# A helical minibinder against a GNAT acetyltransferase

Our target was an acetyltransferase of the GNAT family, from Nitrospinaceae. The site lay mainly across its helices, where exposed leucines sat among polar and positively charged side chains, and it extended onto neighbouring loops and a strand.

The target sequence: MPETVAVREGRPEDALIITKYNRAMANETESKCLHTQTVLKGVQAGLARPELCRYFVAEVAGHVIGQAMITYEWSDWRNGQLWWLQSVYVHPDHRRQGVFRKLYRHIESLARTASDVRGIRLYVEEKNRSSQSVYAKLGLLPAGYHVYEREFE

The starting binder, 77 residues long: SLDEDAARTIRKYIASARKKKFTKKQRKIVEKYIDKIEELLRAKQYEAALDEVLDLIEVIEPRFRREKADDDDDDDN

Computed backbone of the complex, before any changes:
Amino acid sequence: MPETVAVREGRPEDALIITKYNRAMANETESKCLHTQTVLKGVQAGLARPELCRYFVAEVAGHVIGQAMITYEWSDWRNGQLWWLQSVYVHPDHRRQGVFRKLYRHIESLARTASDVRGIRLYVEEKNRSSQSVYAKLGLLPAGYHVYEREFE
Amino acid sequence: SLDEDAARTIRKYIASARKKKFTKKQRKIVEKYIDKIEELLRAKQYEAALDEVLDLIEVIEPRFRREKADDDDDDDN
């Protein structure tokens, strides 16, 4: 029998699985091998500090098989927040089964009921046409920006 | 410190994993992983120990309890 996918807020007990999925995501999308201890500490810190970010996990039969994180941007132009969807990952065995849509709809519902959230944003690689198509079906459209960065040592 | 946080997390996970119900064959596999993790902890190789924990998580969660749901819902794509 197919098992129901349920979405919930991340808990401190999810730190290891979130770390695993962050590493898997970085490896799959950027060919990067993240330092496990650094990522674990960062995930634990984020789980403990809801003013910085909030984690969400998708479960099947008590197993976490997907995740997403939101972070926040103040927009003085909109007198409100924009939420950034980040660290999205679905275990390969559970892909193409509506898991991301359930994570997104849960987050969108929270954003729409919050008094000062004006929209949701995410980054997607320009060459990732498959993900762009998924996002467009959800109403996420190109915003017309390029991301520029300077990293500090 | 990163090492102290890693060690605490690893030990908590091992304790939790030992409490889970496994078949005899699964228990043997899990204990081999735990033996390796504890060896790495004794050697203060915390990064390697964490990597081994993440490998064990993949063995326990999707492999031991694998029942892949075949579902026509394509909402992800």

The binder presented helices 1 and 3 to this site. Each step made one or more substitutions in the running best and was compared with it. All structures and binding effects here came from computation, with none measured by experiment.

## Helix 3 and the tail beyond it

We began with E47->K/E58->R. Binder E47 had hydrogen-bonded to target H35 and T36 and to the backbone of T36 and Q37, while binder E58 had formed a salt bridge with target K20 and a hydrogen bond with H91. Predicted binding was far weaker. The variant could not be placed reliably on the target. Reversing the charges probably spoiled those polar pairings, although neither substitution could be blamed alone.

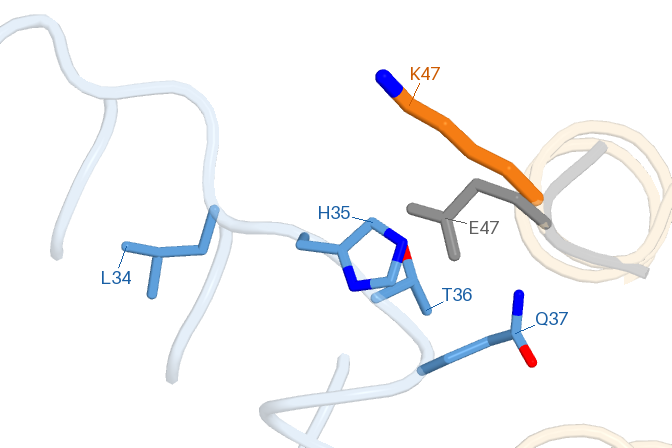
E47->K is overlaid on the earlier pose, with the old side chain gray, the new one orange, and target L34, H35, T36 and Q37 blue. Throughout, dashed lines are the polar contacts of just the one model drawn; the text follows the consensus of the predictions, so the two can differ.

Next came L54->S, at a leucine that had rested against target L16 and K20. This was a predicted loss. Serine hydrogen-bonded to K20, but the binder shifted, losing the bond from its D51 to target T36 and the contact of its R65 with target H63. A small polar group apparently could not replace leucine's nonpolar packing.

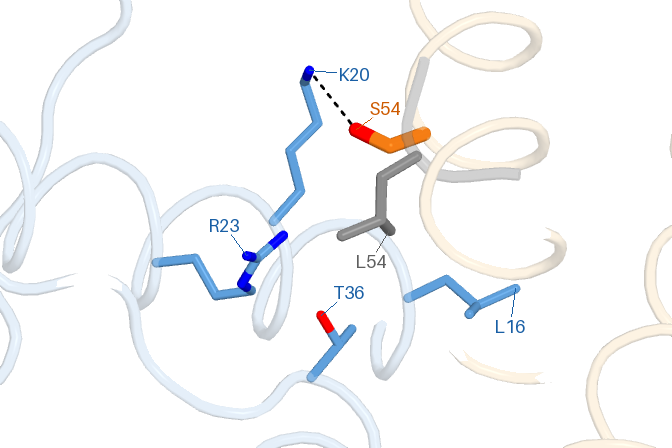
L54->S is shown with target L16, K20, R23 and T36.

D75->H changed a tail residue that had no lasting contact with the target. Predicted binding was essentially unchanged, and histidine found no steady partner either.

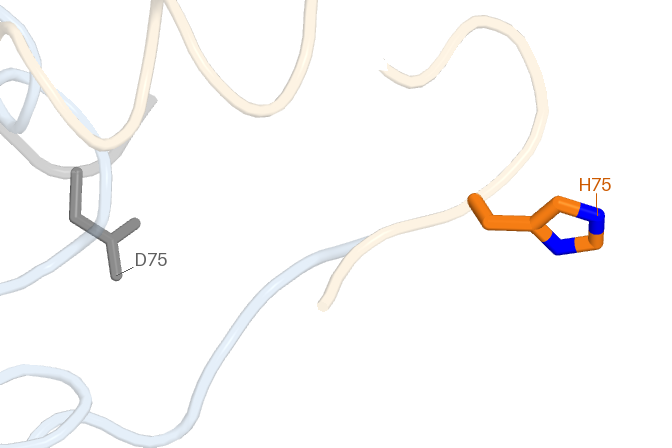
D75->H is shown with the old binder overlaid on the new pose and no target residue near enough to draw.

The adjacent substitution, D76->H, also replaced an unengaged aspartate. It was predicted to be harmless, presumably because this histidine stayed outside the interface too. Neither tail substitution was kept.

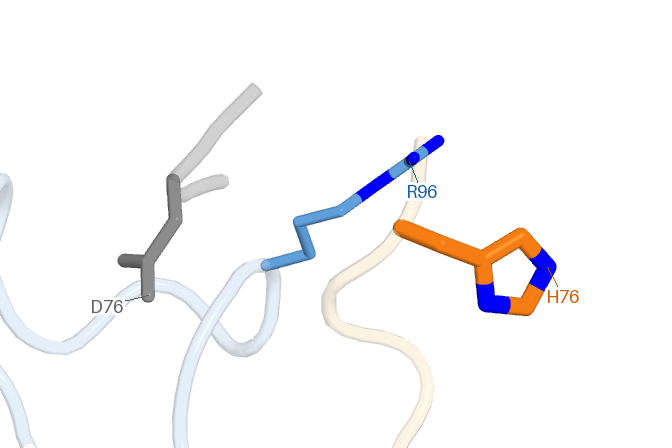
D76->H appears near target R96, with the old binder overlaid on the new pose.

## Helix 1 and the face of helix 3

The next step was D5->N/R65->A. Binder D5, on helix 1, had formed a salt bridge with target K41, and binder R65, late in helix 3, had leaned on target H63. Predicted binding was stronger, and this became the running best. N5 now hydrogen-bonded to target Q44, while A65 had no regular partner. The neutral amide may have suited that spot, but the contacts did not readily explain the gain, and neither substitution was tested alone.

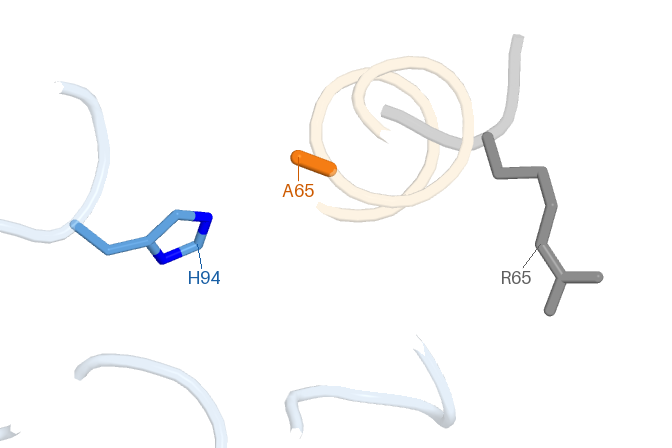
R65->A appears near target H94, with the old binder overlaid on the new pose.

L2->S/E58->Q followed. Binder L2 had lain against target Q37 and K41, and binder E58 had engaged target K20 and H91. The pair was inferior by the score. S2 hydrogen-bonded to K41 and Q58 to K20, but the salt bridge and the H91 bond were gone. New contacts, from binder I57 to target I17 and binder P62 to target H91, did not compensate. The missing charge, the lost leucine packing or both may have been responsible.

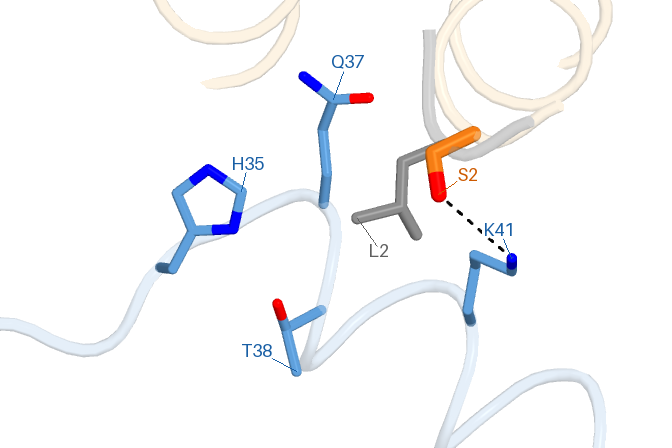
L2->S is shown with target H35, Q37, T38 and K41.

E47->D/L50->V shortened two side chains on helix 3. The glutamate had reached target H35, T36 and Q37, and the leucine had nestled against target T36, Q37 and L40. Predicted binding was reduced. D47 still bonded to H35 and Q37 but lost the backbone bonds, and V50 touched only T36. Elsewhere, binder D3 gained a bond to target Q37, and binder E58 stopped packing against target H91. Shorter reach was a plausible cause, though this step could not tell us at which position.

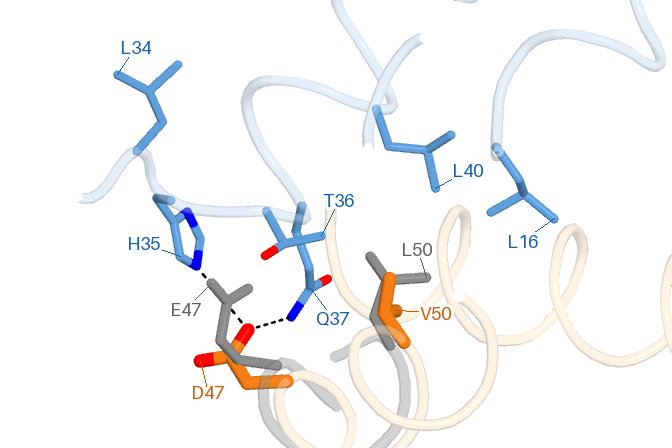
E47->D/L50->V is shown with target L16, H35, T36, Q37 and L40.

Then came E47->R/I57->G, replacing that same glutamate and an isoleucine that had touched target L16. The predicted loss was large, and no dependable bound arrangement emerged. Arginine's side chain cannot accept hydrogen bonds as a carboxylate does, while glycine removes packing and tends to loosen helices. Either could have done the damage.

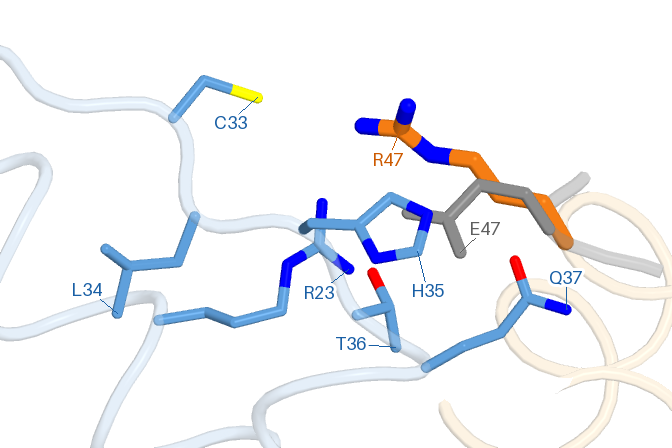
E47->R is shown with target R23 and the stretch from C33 to Q37.

## The H91 edge and the central patch

P62->F replaced a helix 3 proline that had made no persistent contact with the target. Predicted binding improved, so the running best now carried D5->N/P62->F/R65->A. Phenylalanine settled against target I65 and H91. Its ring probably extended the interface over unused surface, and removing proline may also have steadied the helix.

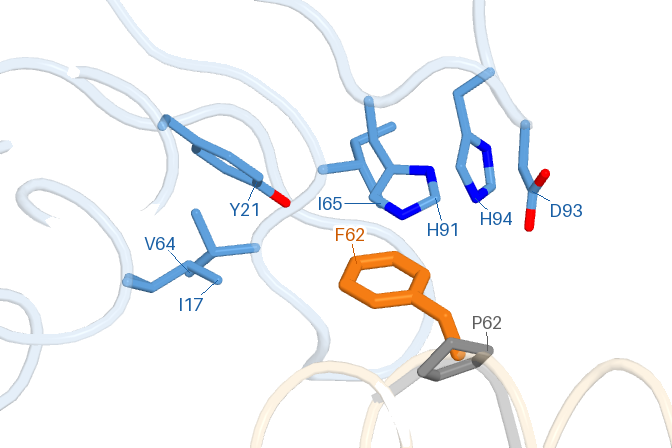
P62->F is shown with target I17, Y21, I65 and H91 among the surrounding residues.

L54->Y put an aromatic ring where leucine had met target L16 and K20. It was predicted to be very harmful. Tyrosine kept those partners and added target T19, R23 and T36, while binder E47 and E61 also gained contacts. However, binder D51 lost its bond to target T36, and binder I57 and E58 lost their packing against target L16 and K20, respectively. The bulky ring seemed to touch more of the target at its neighbours' expense.

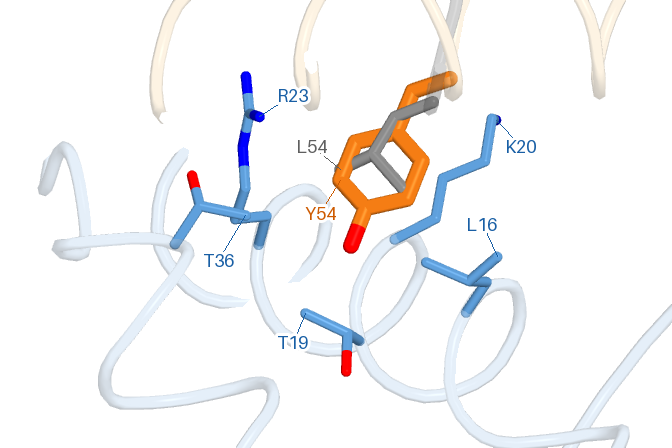
L54->Y is shown with target L16, T19, K20, R23 and T36.

L2->Q/F62->Y altered both ends of the interface, where the leucine had touched target Q37 and K41 and the phenylalanine target I65 and H91. The result was weaker predicted binding. Q2 retained only Q37, and Y62 only H91. Poorer nonpolar packing, perhaps at target I65, was a possible cause, but the two effects could not be separated.

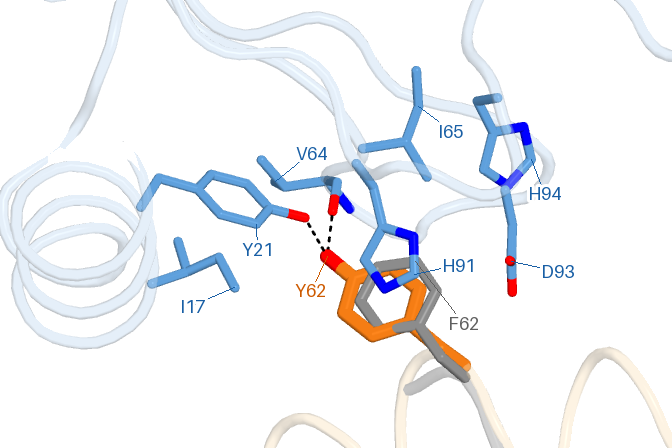
F62->Y is shown with nearby target residues including Y21, I65 and H91.

L50->R introduced a positive charge where leucine had fitted against target T36, Q37 and L40. This was far inferior by the score, and the modelling gave no trustworthy complex. A long, charged side chain was probably difficult to accommodate beside target L40.

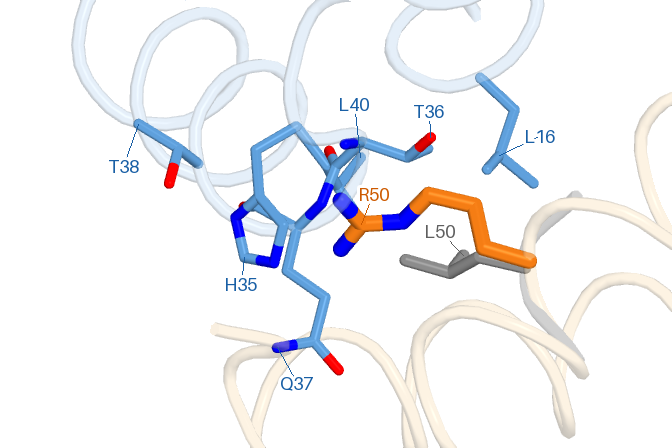
L50->R is overlaid on the earlier pose beside target L16, T36, Q37 and L40.

## Around target T36 and Q37

In D51->E/E61->R, the aspartate had formed a salt bridge with target R23 and a hydrogen bond with T36, and the glutamate had bonded to target H63. Together the substitutions were predicted to be harmful. E51 kept the salt bridge but lost the T36 bond, while R61 only grazed target I17, H63 and V64. Either missing hydrogen bond might have mattered.

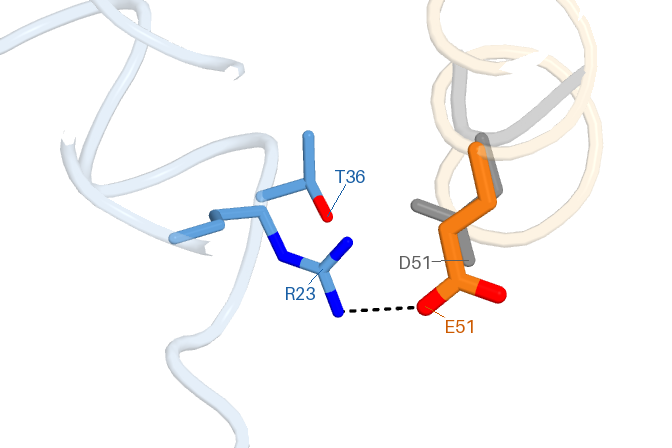
D51->E is shown with target R23 and T36.

L2->I changed the branching of the side chain beside target Q37 and K41. Predicted binding stayed about the same, and the running best kept its leucine. Isoleucine touched only Q37, suggesting that packing against K41 was dispensable.

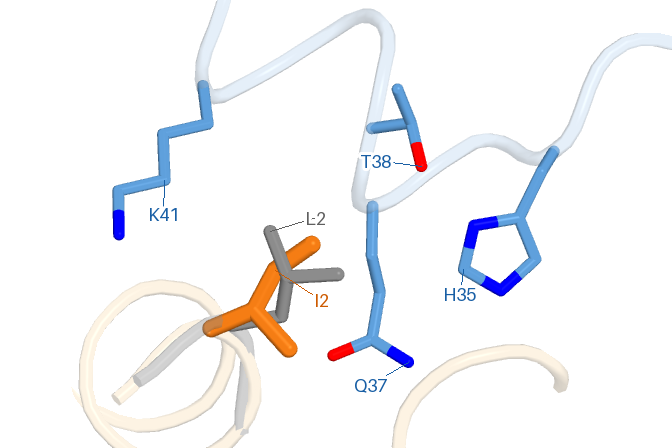
L2->I is shown with target H35, Q37, T38 and K41.

With L50->E, a negative charge replaced the leucine lying against target T36, Q37 and L40. Predicted binding was greatly reduced. Glutamate still touched T36 and Q37, even hydrogen-bonding to the latter, but no longer met L40. The binder moved, parting its A6 from target Q37 and its E47 from target H35. With both charges disfavoured, position 50 appeared to need nonpolar packing.

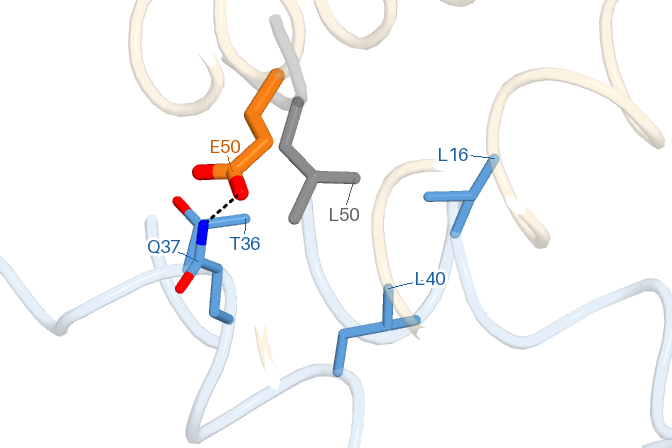
L50->E is shown with target L16, T36, Q37 and L40.

## The rim and its polar contacts

L2->Y/F62->H replaced the leucine beside target Q37 and K41 and the phenylalanine on target I65 and H91. There was no clear predicted gain or loss, and the pair was not kept. Both new rings preserved those contacts. Y2 also reached target T38, H62 hydrogen-bonded to target Y21, and binder I57 met target I17. These edge positions may have tolerated the rings, or opposing effects may have cancelled.

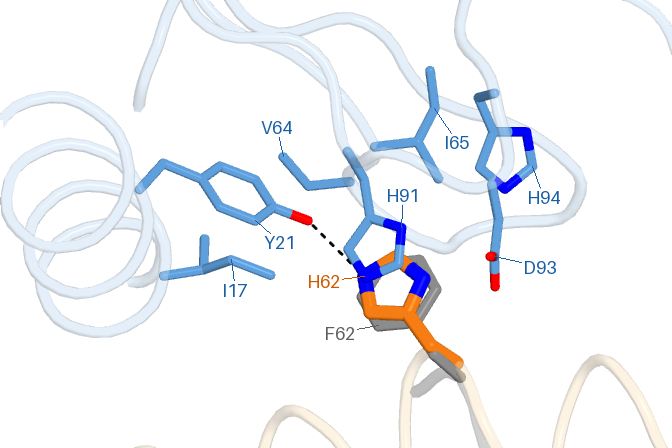
F62->H is shown with target I17, Y21, I65 and H91 among its neighbours.

E47->D then came alone, at the glutamate bonded to target H35, T36 and the backbone of T36 and Q37. It was predicted to be harmless, though it was not carried forward. Aspartate bonded to H35 and Q37, so a shorter acid apparently sufficed without the backbone bonds. That pointed to valine as the likelier problem in E47->D/L50->V, although the running best had since changed at position 62.

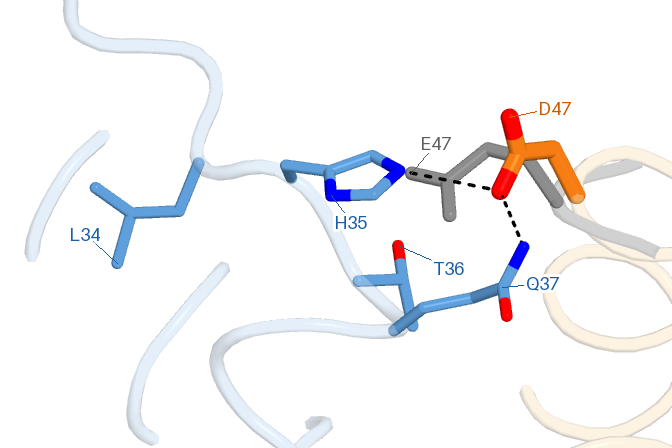
E47->D is shown with target L34, H35, T36 and Q37.

E58->A/R66->Y replaced the glutamate paired with target K20 and H91 and the arginine paired with target D93. This brought a predicted loss. A58 scarcely reached K20, and Y66 only brushed target D93 and H94, although binder E61 gained a backbone hydrogen bond with target H63. Losing one or both salt bridges was the likely cause.

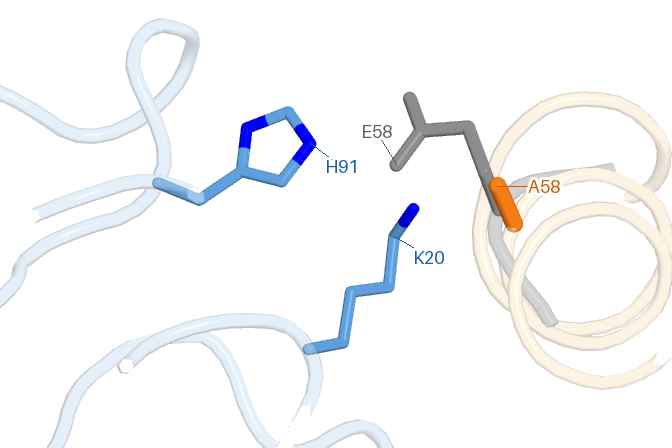
E58->A is shown with target K20 and H91.

## The interface as a whole

The best design overall carried D5->N/P62->F/R65->A. Its predicted binding was far stronger than that of the start, and its interface was modelled with confidence.

Its sequence: SLDENAARTIRKYIASARKKKFTKKQRKIVEKYIDKIEELLRAKQYEAALDEVLDLIEVIEFRFAREKADDDDDDDN

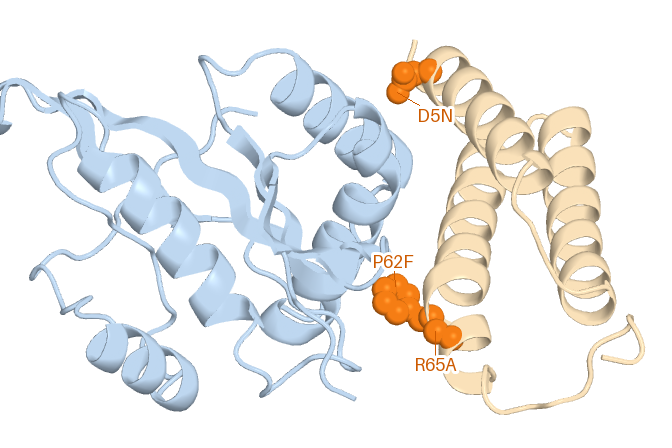
The whole final complex is shown with the target pale blue, the binder pale orange and the side chains that differ from the start as orange spheres.

So what did this target want from a binder? In the centre, the predictions favoured medium-sized nonpolar side chains: binder L50 against target T36, Q37 and L40, and binder L54 against target L16 and K20. At the edge, they favoured a ring at binder position 62 that reached both target I65 and H91, with phenylalanine giving the only gain traced to a single substitution.

Around that packing, they favoured an acid of either length at binder position 47, facing target H35 to Q37. Paired substitutions gave less direct support for keeping binder E58 opposite target K20, and for retaining binder D51, E61 and R66 opposite target R23, H63 and D93, respectively. Binder N5 and A65 were favoured as a pair. Position 2 accepted isoleucine, and the tail substitutions made little difference.

The things to avoid, by these predictions, were a charge at binder position 50, a small polar or bulky aromatic residue at 54 and, less certainly, a positive charge at 47 or removal of the acid at 58. Extra contacts did not pay when they came at the cost of the central fit.